The target is a fibroblast growth factor from Clupeocephala, a group of bony fishes, or possibly one domain of that protein: MDLHWALVCVAVLLSVYVRSERSEMDANRDQASRLRHMWLLSIKESNMRQDAFSTDVYSVGKGKTYQLLYCRVGIGYHLQIQPNGTVRGVHEPTEHSWLKVFAVKPGVVGIHAVKSKLYLCMNNDGVAQGKTKFSADCLFKEHLEENHYTTYSSAAHPGLYLALSHRGHLRRGDSVGPHHASSHFLPRKVTVS

The starting design was a 63-residue minibinder: MSEKKRQALAEVNQKLKANGFTRELTEEEVEESLRDYPYIDDSYSLDQLSIFFLGTAVRFFEQ

Structure prediction before any mutation:
């Protein structure tokens, strides 16, 4: 009889403990969701002020640092964002290859083309395009891979990668993974003198 | 940490408290996140720094 009561008490205590852990995990998930929402709203509010992550501070070019995004695929291409929003690679950098990569939180960046004043964005189909307004579609996870190349994947649309073909044309982000040379970039810092 | 970064951190922590969070983001957590982002300096506006620090809280509070 004492053994039966001891087993019942242990079973009850274990079930209470398990329910308590589930409730704490649910509360933590809710807090994380609220915090992410606050973060996204703060980005939207900054864009409404027309000053968030603007490159106008960088436009004078004197002593400022920019990045080129060099993709290893094919003969090697520098990412460019043309004024009409077309994204492609060119072997020799152009004025549209001058980028400002800016972090919005650890591991997540935006990419701004200094000359065209467009942000690199990717839709849910994995098509990258330059856009005038910075939105959640313009957030990329920046990840240093084991081979020392960097990949850029859509934060809003997981599993979609920024990629170029062997001929330097934009590839759909759903056509490659992080192990493919088409998605492998070297961010190169350059300083305008 | 610079005075500007401390001001941004204080603003983030005020926003967290106003939204019911009891945990604060610490200077050590901010300095850890900035180690990999040396280009985030005081040329960033308070608004930009605050956005980055709020994003830092997103990362650390999920752990």
């Amino acid at each position: 009889m004492d053994l039966h009561w001891a087993l019942v008490c242990v079973a009850v205590l274990l079930s209470v403990y398990v329910r308590s852990e589930r409730s704490e995990m649910d509360a933590n998930r809710d807090q994380a969701s609220r915090l992410r929402h606050m973060w996204l709203l703060s980005i939207k509010e900054s864009n409404m002020r027309q000053d968030a992550f603007s490159t106008d501070v960088y436009s004078v070019g004197k002593g400022k640092t920019y990045q080129l995004l060099y993709c290893r695929v094919g003969i090697g291409y520098h990412l460019q964002i043309q004024p009409n929003g077309t994204v492609r690679g060119v072997h020799e950098p152009t004025e549209h290859s001058w980028l400002k990569v800016f972090a919005v939180k650890p591991g997540v960046v935006g990419i701004h083309a200094v000359k065209s004043k467009l942000y690199l964005c990717m839709n849910n189909d994995g098509v990258a395009q330059g856009k005038t307004k910075f939105s959640a579609d313009c957030l990329f996870k920046e990840h240093l891979e084991e081979n020392h190349y960097t990949t850029y994947s859509s934060a809003a649309h997981p599993g979609l990668y920024l990629a170029l073909s062997h001929r330097g044309h934009l590839r759909r982000g759903d056509s490659v993974g992080p192990h493919h040379a088409s998605s492998h970039f070297l961010p190169r810092k350059v300083t305008v003198s | 940490m610079s005075e500007k970064k401390r001001q941004a951190l204080a603003e983030v922590n005020q926003k967290l408290k106003a939204n019911g969070f009891t945990r604060e983001l610490t200077e050590e957590e901010v300095e850890e996140s900035l180690r990999d982002y040396p280009y985030i300096d005081d040329s960033y506006s308070l608004d930009q720094l605050s956005i980055f620090f709020l994003g830092t809280a997103v990362r650390f509070f999920e752990q």

The site spanned a helical stretch of the target, including L35, M38 and W39, and a neighboring strand and loop running from A103 to G107. The binder met it mainly with its third helix, assisted by its first helix and its loops. All structures and outcomes here reflect how a structure prediction model saw the interface, and none came from an experiment. Each variant was compared with the baseline, meaning the best design up to that point.

## G55S

The first variant, G55S in the binder's third helix, was expected to be a weaker binder. G55 had brushed against the target's W39, V104, K105 and P106, and with serine the model could not place the binder reliably. Glycine has no side chain, so the helix may sit too close to the target here to admit even a small one.

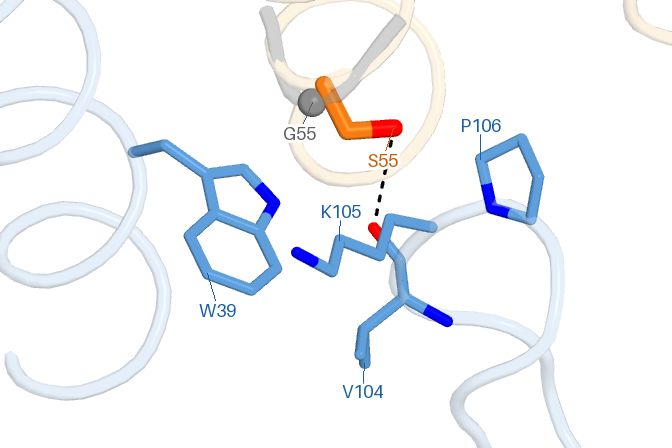
G55S beside the target's W39, V104, K105 and P106, with the old residue in gray, the new in orange and target residues in blue. In every panel, a dashed line is a polar contact in that particular model; the text follows the consensus of the predictions, so the two can differ.

## F21K

F21K, in a binder loop, was predicted to be harmless, though no improvement. The phenylalanine had rested against the target's Q31, R34, L35 and M38, whereas lysine only grazed Q31. Elsewhere, the binder's Q48 gained contact with the target's A52. The ring was apparently dispensable despite its broad footprint, and the baseline stayed as it was.

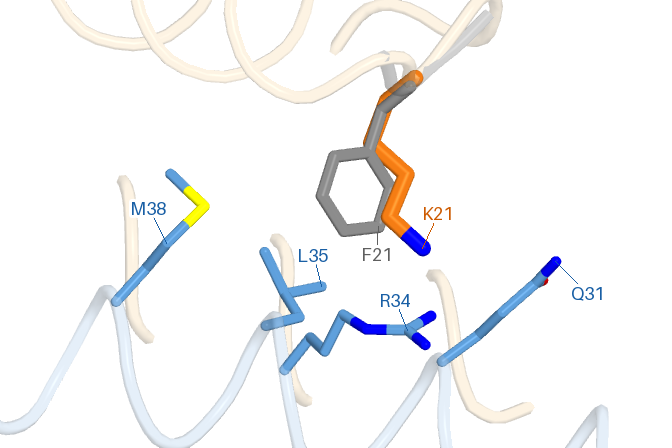
F21K with the target's Q31, R34, L35 and M38.

## A57L

With A57L in the third helix, the modelled interaction got weaker. Alanine had made only glancing contact with the target's L35, and the leucine variant had no dependable bound arrangement. A larger hydrophobic group might seem a natural partner for L35, but there may have been no room for it.

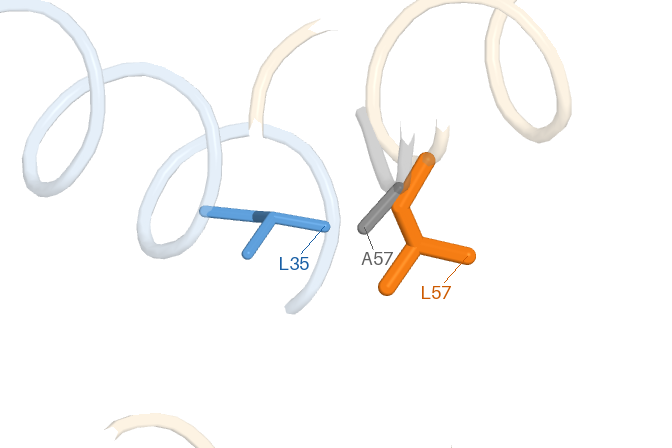
A57L, overlaid on the earlier design's pose, near the target's L35.

## R59F

R59F, further along the same helix, was predicted to boost binding greatly. Both arginine and phenylalanine lay against the target's P106, so the partner did not change. A plausible reading is that proline's nonpolar ring is better covered by a hydrophobic side chain than by a flexible, charged one. This variant became the baseline.

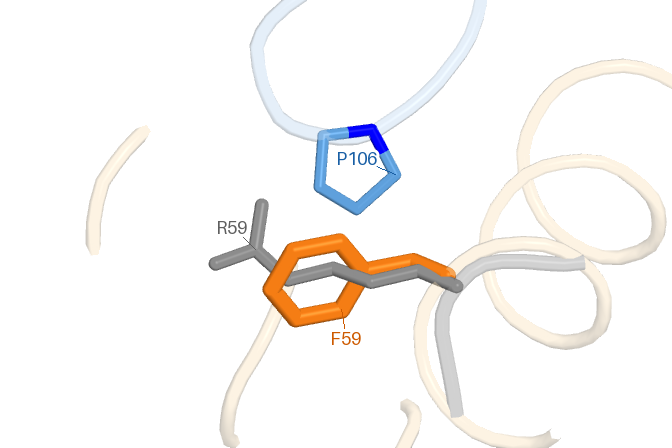
R59F beside the target's P106.

## I51Y

The substitution I51Y was expected to hurt badly. From the third helix, I51 had nestled against the target's S42, I43 and F53, while its backbone formed a hydrogen bond with W39. With tyrosine, the binder's position became uncertain. The long, rigid ring was probably too much for a space that suited a compact, branched side chain.

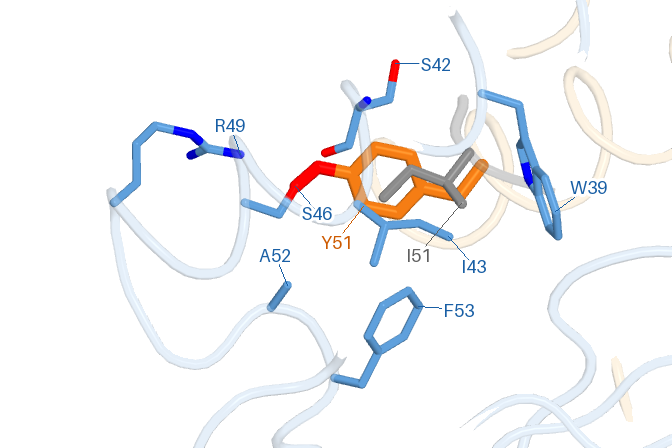
I51Y among the target's W39, S42, I43 and F53.

## E62R

Reversing a charge near the binder's C-terminus with E62R was predicted to diminish binding. In the baseline, E62 formed a salt bridge with the target's R36, but arginine found no lasting partner. The swap removed an attraction and probably set two positive charges near each other.

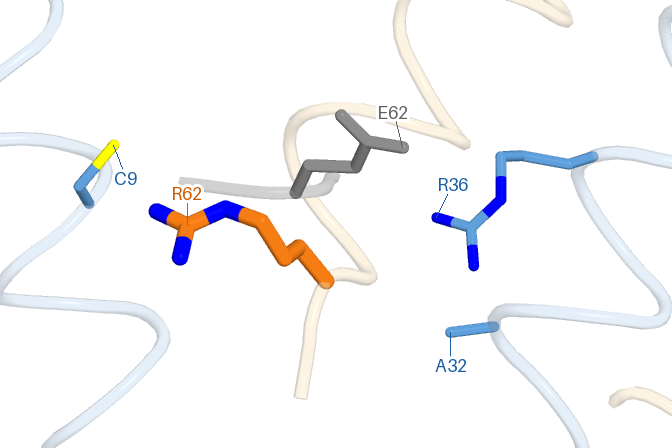
E62R near the target's A32 and R36.

## F59L

F59L left the modelled interaction about as strong as before. Leucine leaned on the target's P106 just as phenylalanine had. Together with R59F, this suggests that the position rewards hydrophobic character and does not require an aromatic ring. The baseline kept F59.

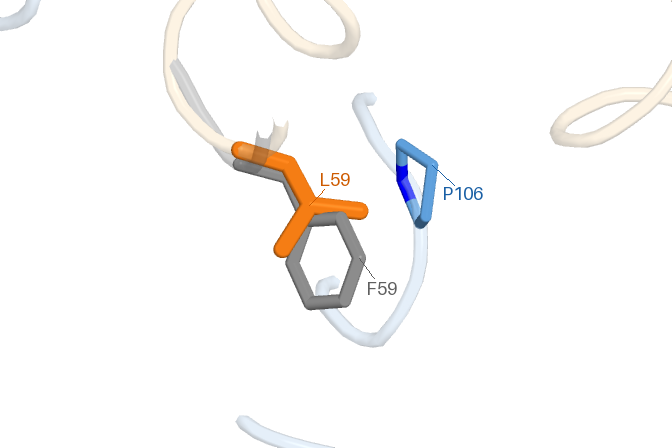
F59L beside the target's P106.

## I51M

The I51M variant was expected to be a weaker binder. Methionine retained the target's I43 and F53 and reached V104, but the contact with S42 and the backbone hydrogen bond to W39 disappeared. Although still hydrophobic, the longer, more flexible chain seemed to fit this spot less well than isoleucine.

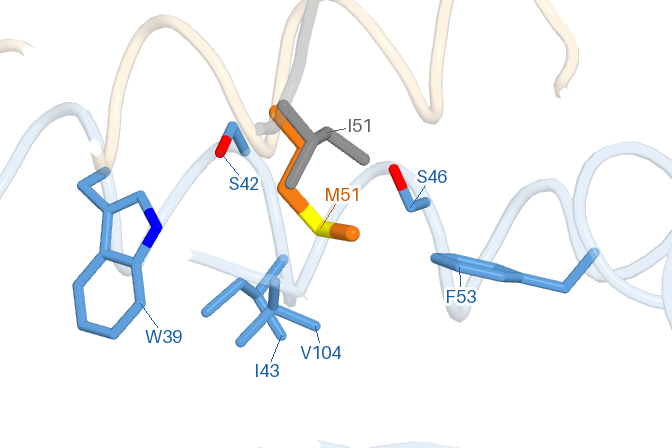
I51M with the target's W39, S42, I43, F53 and V104.

## I51L

I51L was predicted to be very harmful. Leucine still met the target's S42 and I43, but lost F53 and the backbone hydrogen bond to W39. Leucine and isoleucine have the same atoms and differ only in where they branch. With the tyrosine and methionine results, this points to shape as the requirement here, beyond hydrophobicity alone.

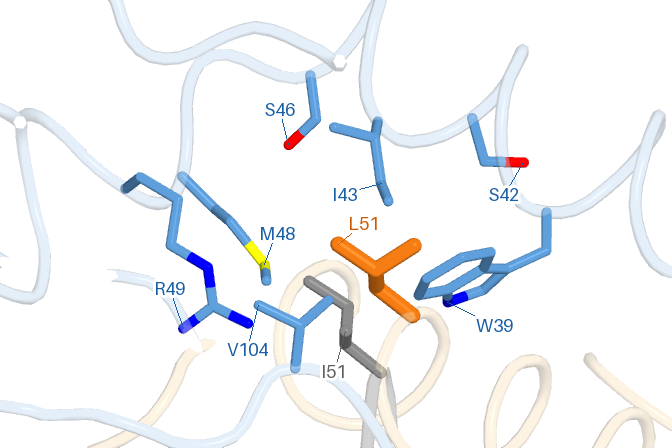
I51L near the target's W39, S42 and I43.

## Q48G

Under Q48G, also in the third helix, the modelled interaction got much weaker. The glutamine had hydrogen-bonded to the backbone of the target's A52 and rested against F53. Without it, the model settled on no trustworthy placement. Glycine removed those contacts and, as a poor helix former, may also have loosened the binder.

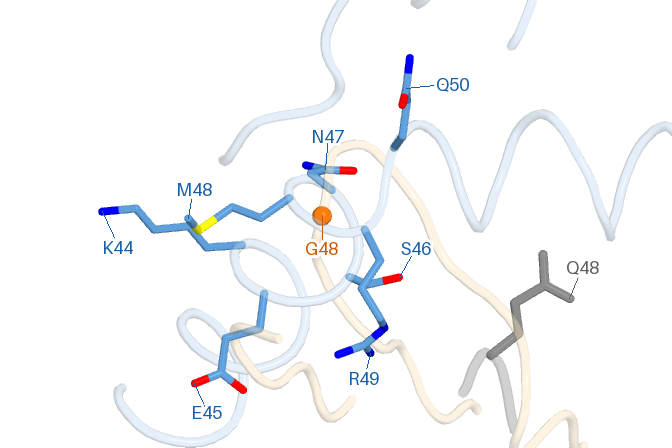
Q48G, overlaid on the earlier design's pose, near the target's stretch from K44 to Q50.

## Y39R

Y39R, in a binder loop, was expected to help. Tyrosine had only skimmed the target's V101, F102 and A103. Arginine lay along V101, hydrogen-bonded to its backbone and to Q67, and formed a salt bridge with E142. The binder's Y44 also gained a hydrogen bond to the backbone of the target's A103.

Arginine's reach and charged, hydrogen-donating tip appeared well matched to this polar patch. The substitution joined R59F in the baseline.

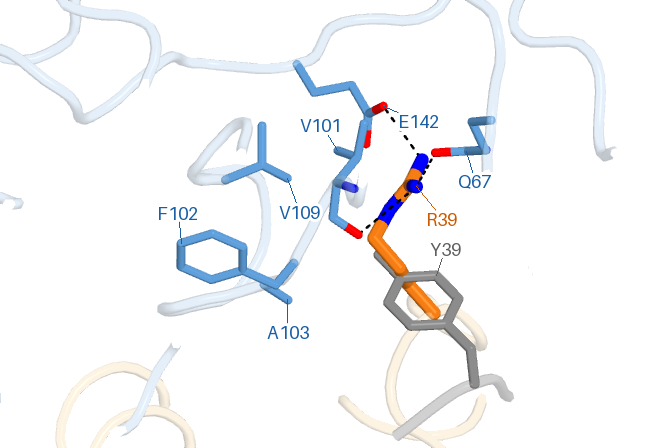
Y39R with the target's Q67, V101, F102, A103 and E142.

## L54W

L54W, in the third helix, was predicted to diminish binding. Tryptophan kept leucine's contacts with the target's M38 and W39 and added L35 and S42, while the binder's I51 reached the target's V104. However, the binder's K15 left M38, and its R39 lost the hydrogen bonds to the target's Q67 and V101. The bulky ring may have nudged the binder out of position, costing more than the added surface was worth.

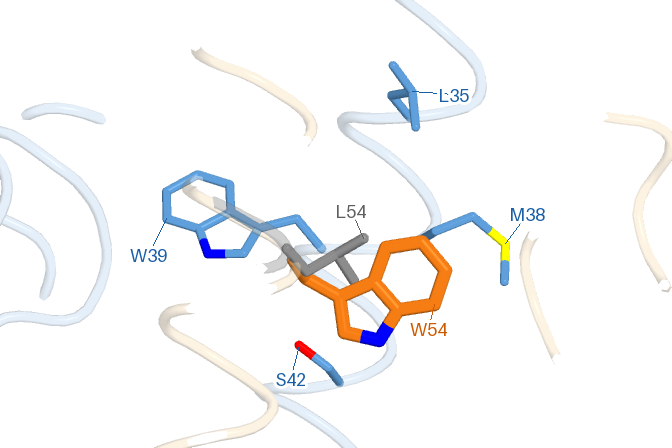
L54W against the target's L35, M38, W39 and S42.

## N19W

A much weaker binder was expected from N19W, in the first helix. Like asparagine, tryptophan touched the target's M38 and made a backbone hydrogen bond to R34. The differences lay elsewhere: the binder's K15 and F21 both lost M38, its R39 lost the bond to Q67, and its I51 gained V104. Crowding around M38 is a possible cause, though these shifts do not clearly explain so large a predicted drop.

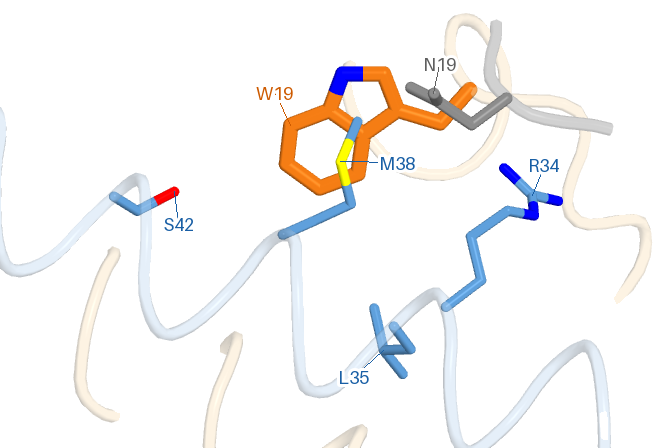
N19W near the target's R34, L35, M38 and S42.

## Y37R

The loop substitution Y37R was predicted to make little difference to binding. Tyrosine had lain against the target's G107, and arginine met P106 instead, while the binder's R39 lost its hydrogen bond to the backbone of V101. This position seemed fairly tolerant, and Y37 was retained.

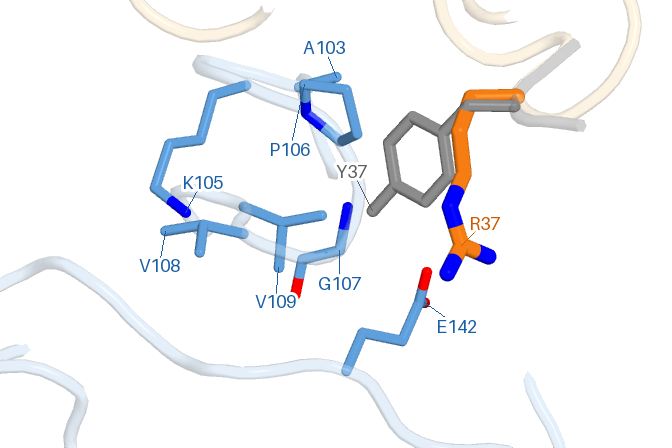
Y37R beside the target's K105, P106 and G107.

## Q48E

Q48E was expected to hurt. Glutamate traded glutamine's contact with the target's F53 for a salt bridge with K100. The binder's I51 gained V104 but lost its backbone hydrogen bond to W39. A charged group is costly to pull out of water, and the new ion pair may not have repaid that cost. As with glycine, losing glutamine's fit against F53 may also have mattered.

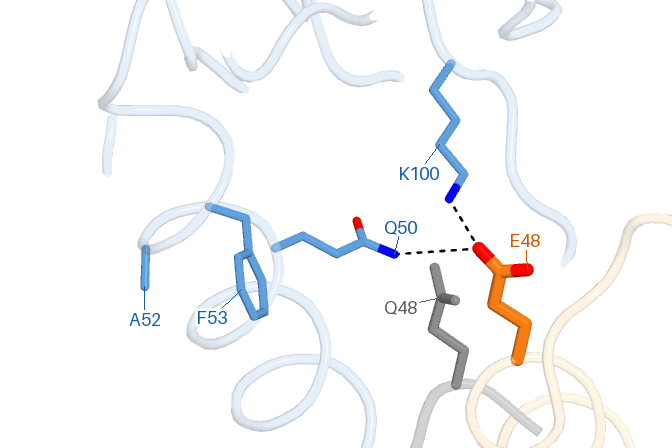
Q48E with the target's A52, F53 and K100.

## F52Y

The modelled interaction got stronger with F52Y, in the binder's third helix. Both rings lay along the target's A103, V104, K105 and P106, and the binder's I51 lost its backbone hydrogen bond to W39, so the contacts do not account for the gain. The added hydroxyl might suit a partly exposed edge, but it made no identified hydrogen bond to the target. Y52 was carried into the baseline.

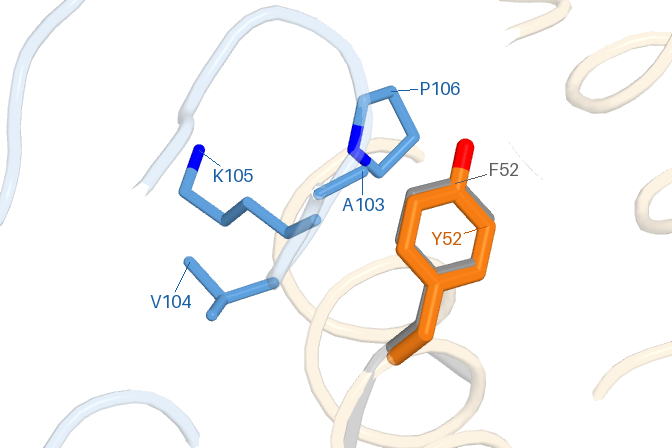
F52Y along the target's A103, V104, K105 and P106.

## L54F

L54F was predicted to be harmful. Phenylalanine added the target's L35 to leucine's partners, M38 and W39. The binder's I51 regained its bond to W39 and reached V104, while its Y44 lost contact with the target's F102. As with tryptophan, a larger ring touched more locally and disturbed contacts farther away, suggesting that leucine was the better size.

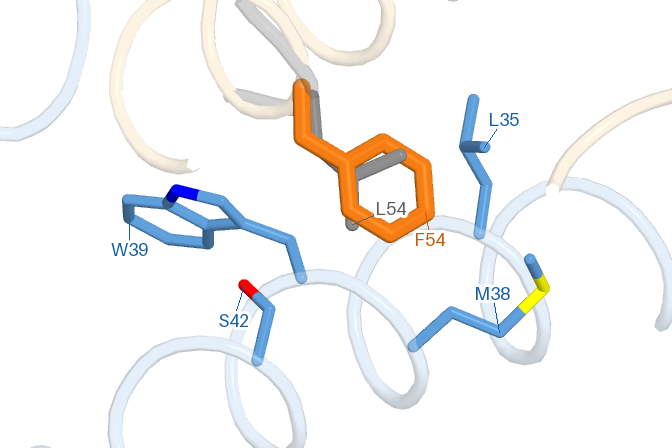
L54F against the target's L35, M38, W39 and S42.

## The resulting design

The best design overall combined R59F, Y39R and F52Y: MSEKKRQALAEVNQKLKANGFTRELTEEEVEESLRDYPRIDDSYSLDQLSIYFLGTAVFFFEQ

It was expected to be a much stronger binder than the starting design, and its interface was modelled with confidence.

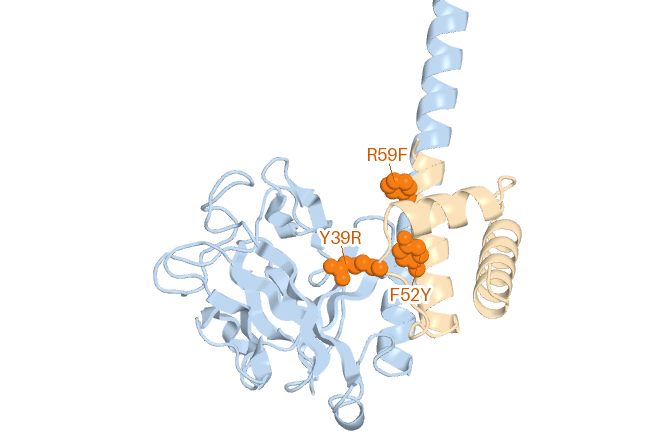
The whole final complex, with the target in pale blue, the binder in pale orange and the side chains that differ from the start as orange spheres.

## What this target wants

The predictions favor a closely fitted third helix on the binder. That means isoleucine at 51 against the target's S42, I43 and F53, leucine at 54 against M38 and W39, and small residues at 55 and 57. Along the target's A103 to P106, they favor tyrosine at binder position 52 and a hydrophobic residue, phenylalanine or leucine, at 59.

Around that core, the preferred polar residues are the binder's R39 facing Q67 and E142, its neutral Q48 beside A52 and F53, and its E62 opposite R36. Binder positions 21 and 37 each accepted a positive charge with little predicted change.

The models argue against extra bulk at binder positions 19, 54, 55 and 57, reshaping the side chain at 51, glycine or a negative charge at 48, and a positive charge at 62. Touching more of the target was not enough to improve predicted binding; the side chain's shape and chemistry had to suit the spot.